User: The target is a DUF2769 domain-containing protein, with this sequence: MEEERLAICEKCGIYNCMRNLCNSSLYINPDNNTVSDTKKKGYIKGCGCYIPTKIKRESNHCPANKW

The starting design is an 87-residue helical minibinder: SKRRRVLSLLRSLQSRLRTLIKTAKTKKQRRLYKNYLSAMTYMINSFIKKNFPHGEEEGDISEEDVDEFISNQRNSMEDVLEVAAQQ

Folding the sequences together gives this model.
């Protein structure tokens, strides 16, 4: 579970792997993984969360539905 | 103000994390708290820099987006505390 979730985040264009943060200043289209620095229709804002612990709790989810 | 609400969050989380670091029972817990403290500080400062770049108190950001950011940071702290309890 957590290893699969982390692998998904590591491939996500809005994940900051140096800081282990989902960048809340970026938006991603979950259908085609296109990234925008501005809000657009169909784009989901990064949650701004610390990923190493978010991925460990079963009840947590990616707001972009990637996991 | 929006900017002050975010700064207040930062100060509160930093203070709590510094205490947790001092009283951590294991090296694993202490490292987790230190890593989170660094990451959270970066995230909140980046949010402030983007949304209040000239020190303005209200910025262009909506109250709803500020509420959402604050809620997400509190949830992140809860995740850290839950994981630390298992360390």
């Amino acid at each position: 579970m957590e290893e699969e979730r982390l692998a998904i985040c590591e491939k996500c264009g809005i994940y900051n792997c140096m800081r282990n943060l989902c960048n809340s200043s970026l938006y991603i289209n979950p259908d085609n993984n296109t990234v925008s620095d501005t809000k657009k229709k169909g784009y989901i804002k990064g949650c701004g969360c610390y990923i190493p612990t978010k991925i460990k709790r079963e009840s947590n989810h990616c707001p972009a539905n990637k996991w | 103000s929006k900017r002050r609400r975010v700064l207040s969050l930062l100060r509160s989380l930093q203070s709590r994390l510094r205490t947790l670091i001092k009283t951590a029972k294991t090296k694993k817990q202490r490292r987790l708290y230190k890593n989170y403290l660094s990451a959270m500080t970066y995230m909140i400062n980046s949010f402030i820099k983007k949304n209040f770049p000239h020190g303005e108190e209200e910025g262009d950001i909506s109250e709803e987006d500020v509420d959402e950011f604050i809620s997400n940071q509190r949830n992140s702290m809860e995740d850290v505390l839950e994981v630390a309890a298992q360390q």

What site does it cover?

Model: Mostly target loops, including Leu21 and the stretch from Cys47 to Tyr50, plus a helical patch around Thr53. The binder faces them with helices 2 and 3. All structures and binding effects described here are computed predictions, not laboratory measurements.

User: Call the best design so far the parent sequence, and compare each candidate with it. What does the swap Glu82Leu do?

Model: Predicted binding is unchanged. Glu82, on helix 3, rests against target Arg57, which leucine only grazes, so that contact seems dispensable. Glutamate stays.

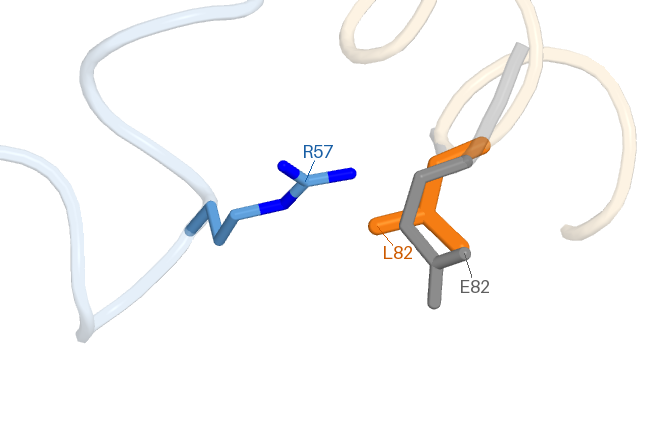
Glu82Leu beside target Arg57, with the old side chain gray, the new one orange and the target blue. Here and below, any dashes link polar atoms that lie close in one sampled model; the description keeps to bonds found in a majority of the models.

User: And Asp65Thr?

Model: It makes no real difference to predicted binding. Either residue at this helix 3 position merely brushes target Lys45, so the swap is dropped.

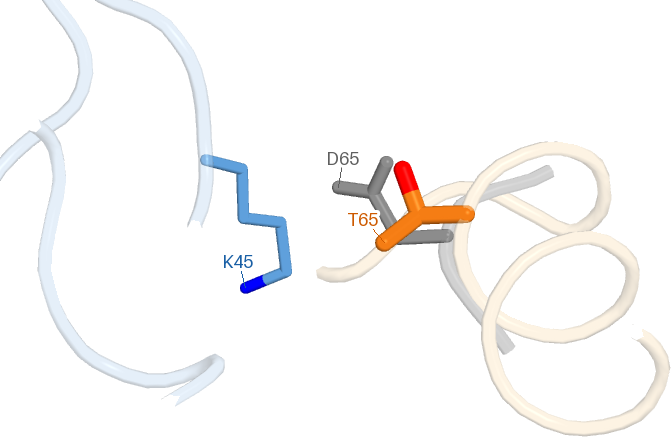
Asp65Thr with target Lys45.

User: What about Asn35Phe?

Model: Predicted binding is far weaker. Asn35, on helix 2, hardly reaches target Tyr50, yet with phenylalanine the binder cannot be placed reliably. The ring may crowd the interface, though the contacts don't establish that.

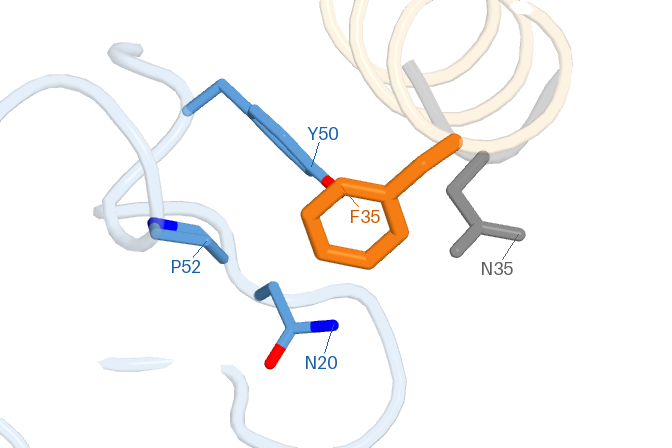
Asn35Phe overlaid on the parent's pose, with target Asn20, Tyr50 and Pro52.

User: How does Asp65Glu fare?

Model: Predicted binding is improved. Where aspartate only skims target Lys45, glutamate forms a salt bridge with target Lys39, and binder Met43 gains contact with target Ser24. The extra methylene probably carries the negative charge within reach, which neither aspartate nor the short, neutral threonine achieves. This candidate becomes the parent sequence.

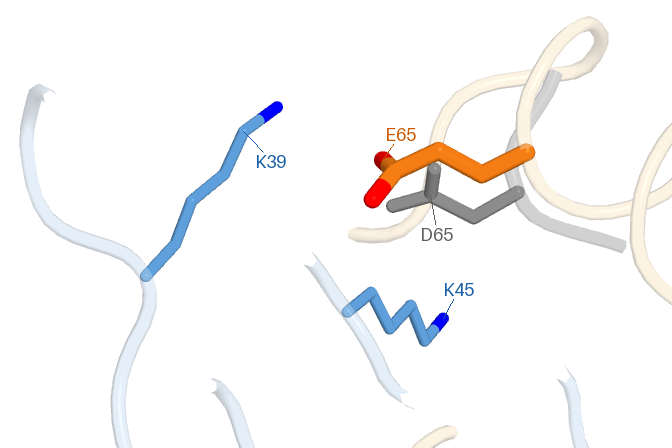
Asp65Glu with target Lys39 and Lys45.

User: What happens with Thr19Arg?

Model: Predicted binding stays about level. This position is on helix 1, where neither residue keeps a consistent contact with the target. Threonine remains.

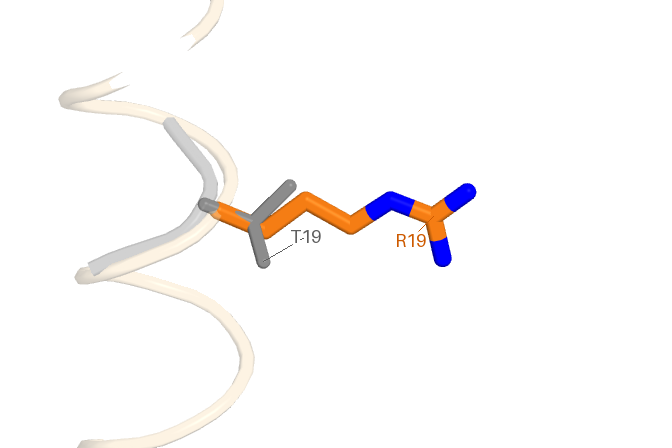
Thr19Arg, with no target residue near enough to draw.

User: And Gln73Arg?

Model: It is predicted to impair binding severely. Gln73, on helix 3, hydrogen bonds to the backbone of target Gly48, whereas the arginine candidate has no dependable binding position. A longer, charged side chain may not fit so close to the loop.

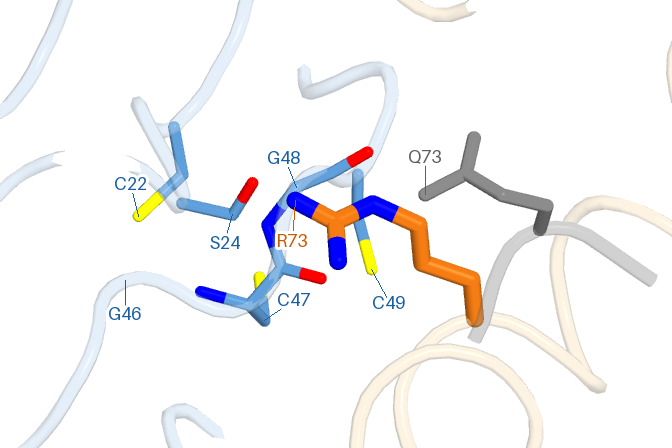
Gln73Arg overlaid on the parent's pose, with target Cys22, Ser24 and Gly46 through Cys49.

User: What does Tyr36Phe do?

Model: Predicted binding is unchanged. Both rings lie against target Tyr50 from helix 2, suggesting that the binder's hydroxyl adds little. The parent sequence keeps tyrosine.

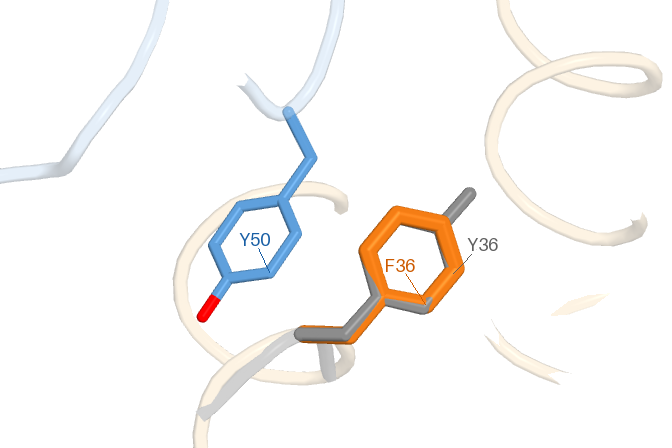
Tyr36Phe with target Tyr50.

User: How about Phe69Asn?

Model: Predicted binding is greatly reduced. Phe69, on helix 3, sits against target Ser24, and with asparagine the binder's placement becomes uncertain. A small polar amide probably cannot replace the ring's broad packing surface.

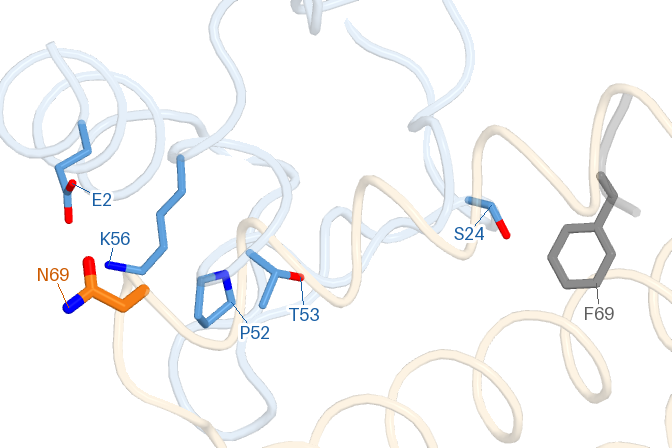
Phe69Asn overlaid on the parent's pose, with target Glu2, Ser24, Pro52, Thr53 and Lys56.

User: And Ala39Ile?

Model: This candidate's predicted binding is much weaker. Ala39, on helix 2, nestles against target Leu21 and Tyr50, while isoleucine yields no trustworthy arrangement of the complex. Both are hydrophobic, so branched bulk is the likely problem.

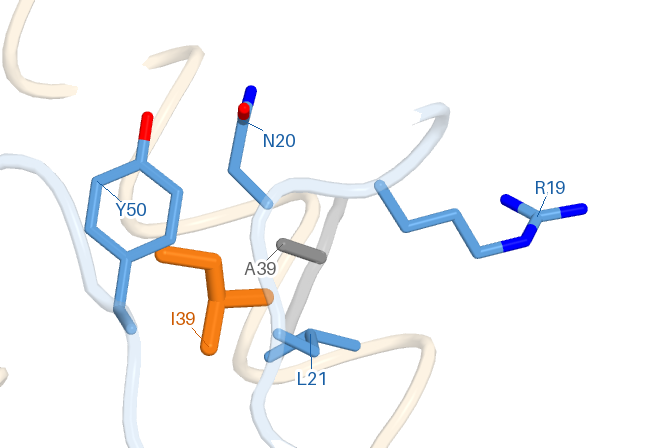
Ala39Ile overlaid on the parent's pose, with target Arg19, Asn20, Leu21 and Tyr50.

User: What comes of Ser76Asp?

Model: Predicted binding is stronger. Ser76, on helix 3, only brushes target Gly48, Cys49, Tyr50 and Thr53 in the parent sequence. Aspartate presses against Cys49 and Tyr50 and hydrogen bonds to the Tyr50 backbone, although binder Asp79 loses its packing against target Arg57. Serine makes such a bond in the starting design, but a carboxylate, a good acceptor for a backbone NH, may hold it more securely. The swap is carried forward.

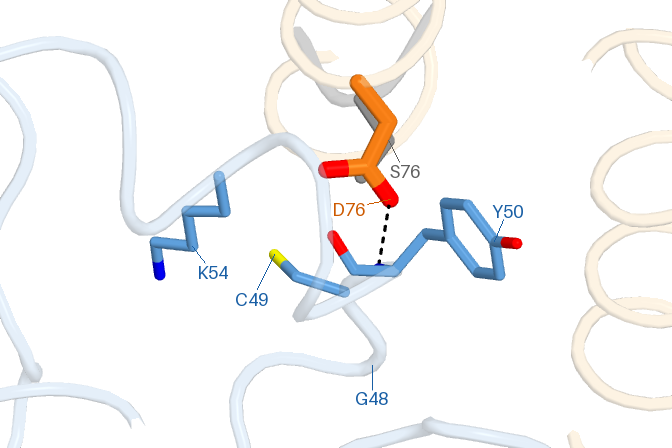
Ser76Asp with target Gly48, Cys49, Tyr50 and Lys54.

User: What about Met43Ser?

Model: It is predicted to improve binding. Met43, on helix 2, lies against target Leu21, Ser24 and Gly48. Serine keeps the Leu21 contact and hydrogen bonds to the Gly48 backbone, while binder Tyr42 loses contact with target Leu21. A small hydroxyl plausibly satisfies a polar backbone group that methionine only covers. Ser43 joins Glu65 and Asp76 in the parent sequence.

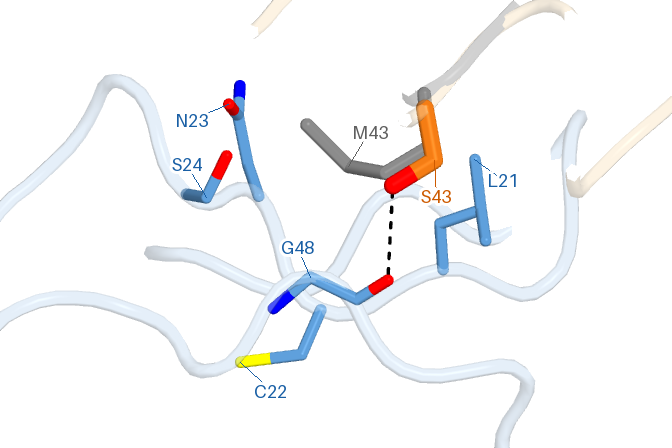
Met43Ser with target Leu21, Cys22, Asn23, Ser24 and Gly48.

User: And Val80Pro?

Model: Predicted binding is sharply reduced. Val80 leans on target Thr53, and with proline no convincing complex emerges. Proline lacks the backbone NH used in helical hydrogen bonding, so it probably distorts helix 3.

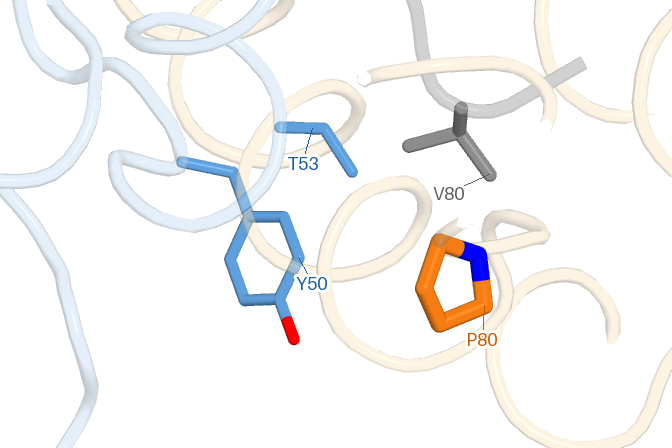
Val80Pro overlaid on the parent's pose, with target Tyr50 and Thr53.

User: How does Lys50Arg fare?

Model: Predicted binding holds steady. From helix 2, both long, positive side chains touch target Ser25 and hydrogen bond to the backbone of target Asp37. They appear interchangeable, and lysine stays.

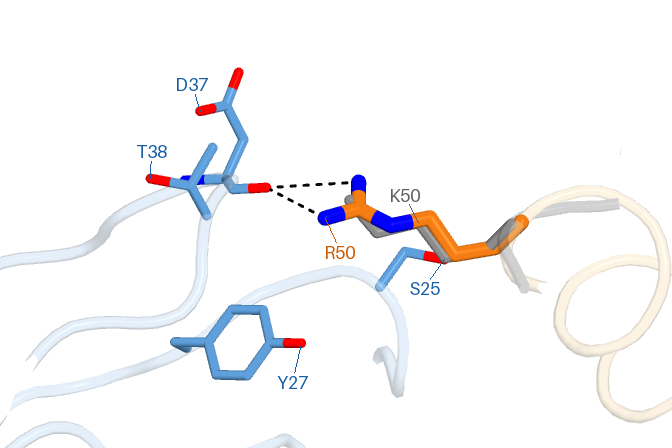
Lys50Arg with target Ser25, Tyr27, Asp37 and Thr38.

User: What does Val83Trp do?

Model: It leaves predicted binding about the same. Tryptophan meets target Thr53 and Lys56, just as valine does. Near the end of helix 3 there seems to be room for bulk but no reward for it, so valine is retained.

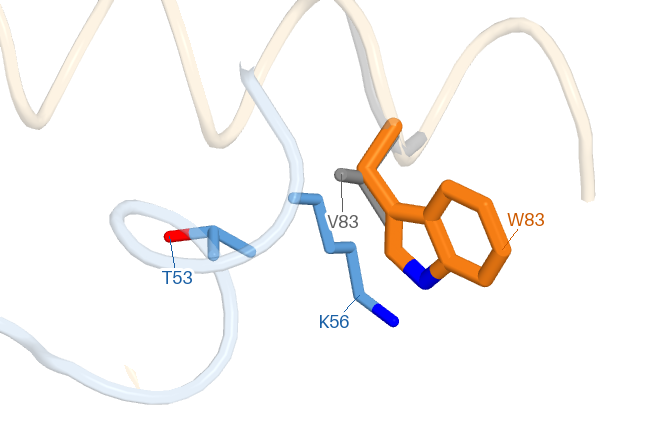
Val83Trp with target Thr53 and Lys56.

User: What about Ala39Ile on the current parent sequence?

Model: Predicted binding is weaker, though the drop is smaller than before. Isoleucine keeps alanine's contacts with target Leu21 and Tyr50 and adds target Arg19, while binder Tyr42 regains target Leu21. The added contacts don't explain the loss, but both results fit a space better suited to alanine.

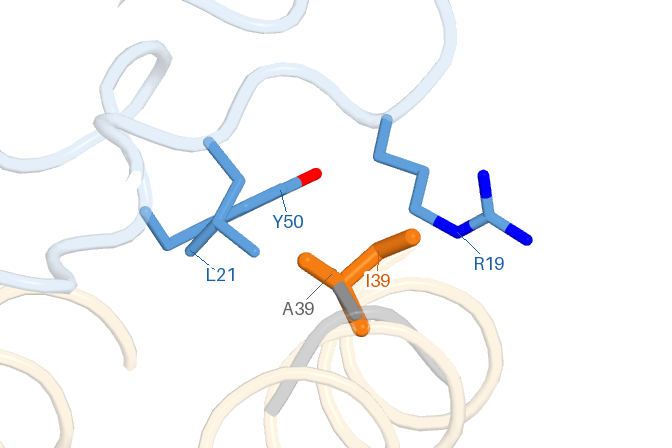
Ala39Ile with target Arg19, Leu21 and Tyr50.

User: And Asp79Trp?

Model: The swap is predicted to impair binding greatly. Asp79, on helix 3, touches target Thr53, forms a salt bridge with target Arg57 and hydrogen bonds to target Asn60. Tryptophan lies against these residues and target Lys54 but makes neither polar interaction. Binder Lys50 gains a hydrogen bond to the backbone of target Ser25, yet neither that nor the wider packing appears to make up for the lost carboxylate.

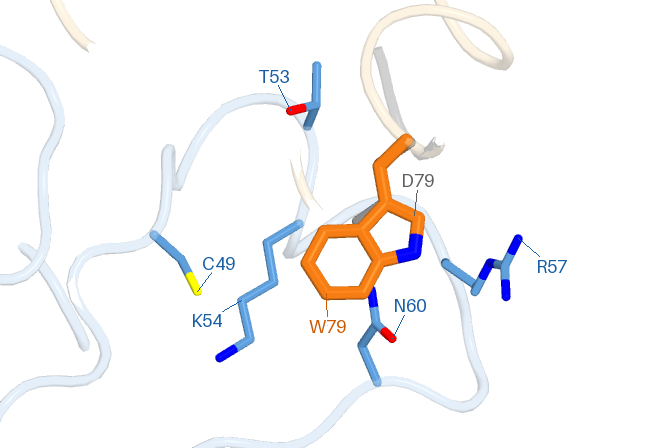
Asp79Trp with target Cys49, Thr53, Lys54, Arg57 and Asn60.

User: How does Glu82Leu do on the current parent sequence?

Model: Predicted binding is again unchanged. Glu82 now forms a salt bridge with target Arg57, which leucine scarcely reaches. That bridge may matter little because binder Asp79 also pairs with the same arginine. Glutamate stays.

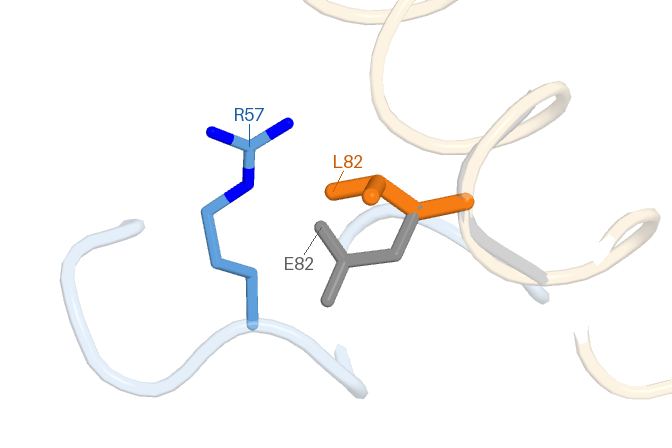
Glu82Leu with target Arg57.

User: Which design is best overall?

Model: The one combining Asp65Glu, Ser76Asp and Met43Ser. Its predicted binding is far stronger than the starting design's, and its interface is modelled with confidence.

Its sequence is: SKRRRVLSLLRSLQSRLRTLIKTAKTKKQRRLYKNYLSAMTYSINSFIKKNFPHGEEEGDISEEEVDEFISNQRNDMEDVLEVAAQQ

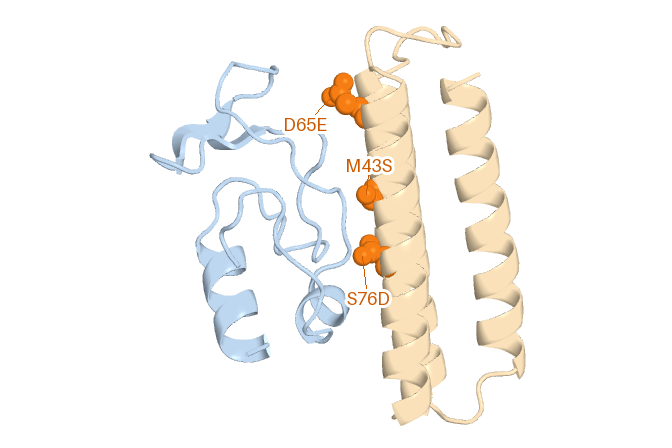
The whole final complex, with the target pale blue, the binder pale orange and the side chains that differ from the start as orange spheres.

User: So what does this target want from a binder?

Model: The predictions favor polar side chains sized to hydrogen bond with the target's loop backbone: binder Ser43 and Gln73 with target Gly48, and binder Asp76 with target Tyr50. Binder Asn72 does likewise with target Cys47, though no swap tests it. They also favor acids that reach the target's positive charges, with binder Glu65 pairing with Lys39 and Lys45 in the final complex, and binder Asp79 with Arg57.

For packing, they favor a small residue at binder position 39, an aromatic ring at 36 against target Tyr50, phenylalanine at 69 against target Ser24, and a helix-compatible residue at 80. Binder positions 19, 50, 82 and 83 tolerate the swaps tried, without gain.

On the binder, the predictions argue against added bulk at 35 or 39, a small polar residue at 69, arginine at 73, trading the acid at 79 for a large ring, and proline at 80.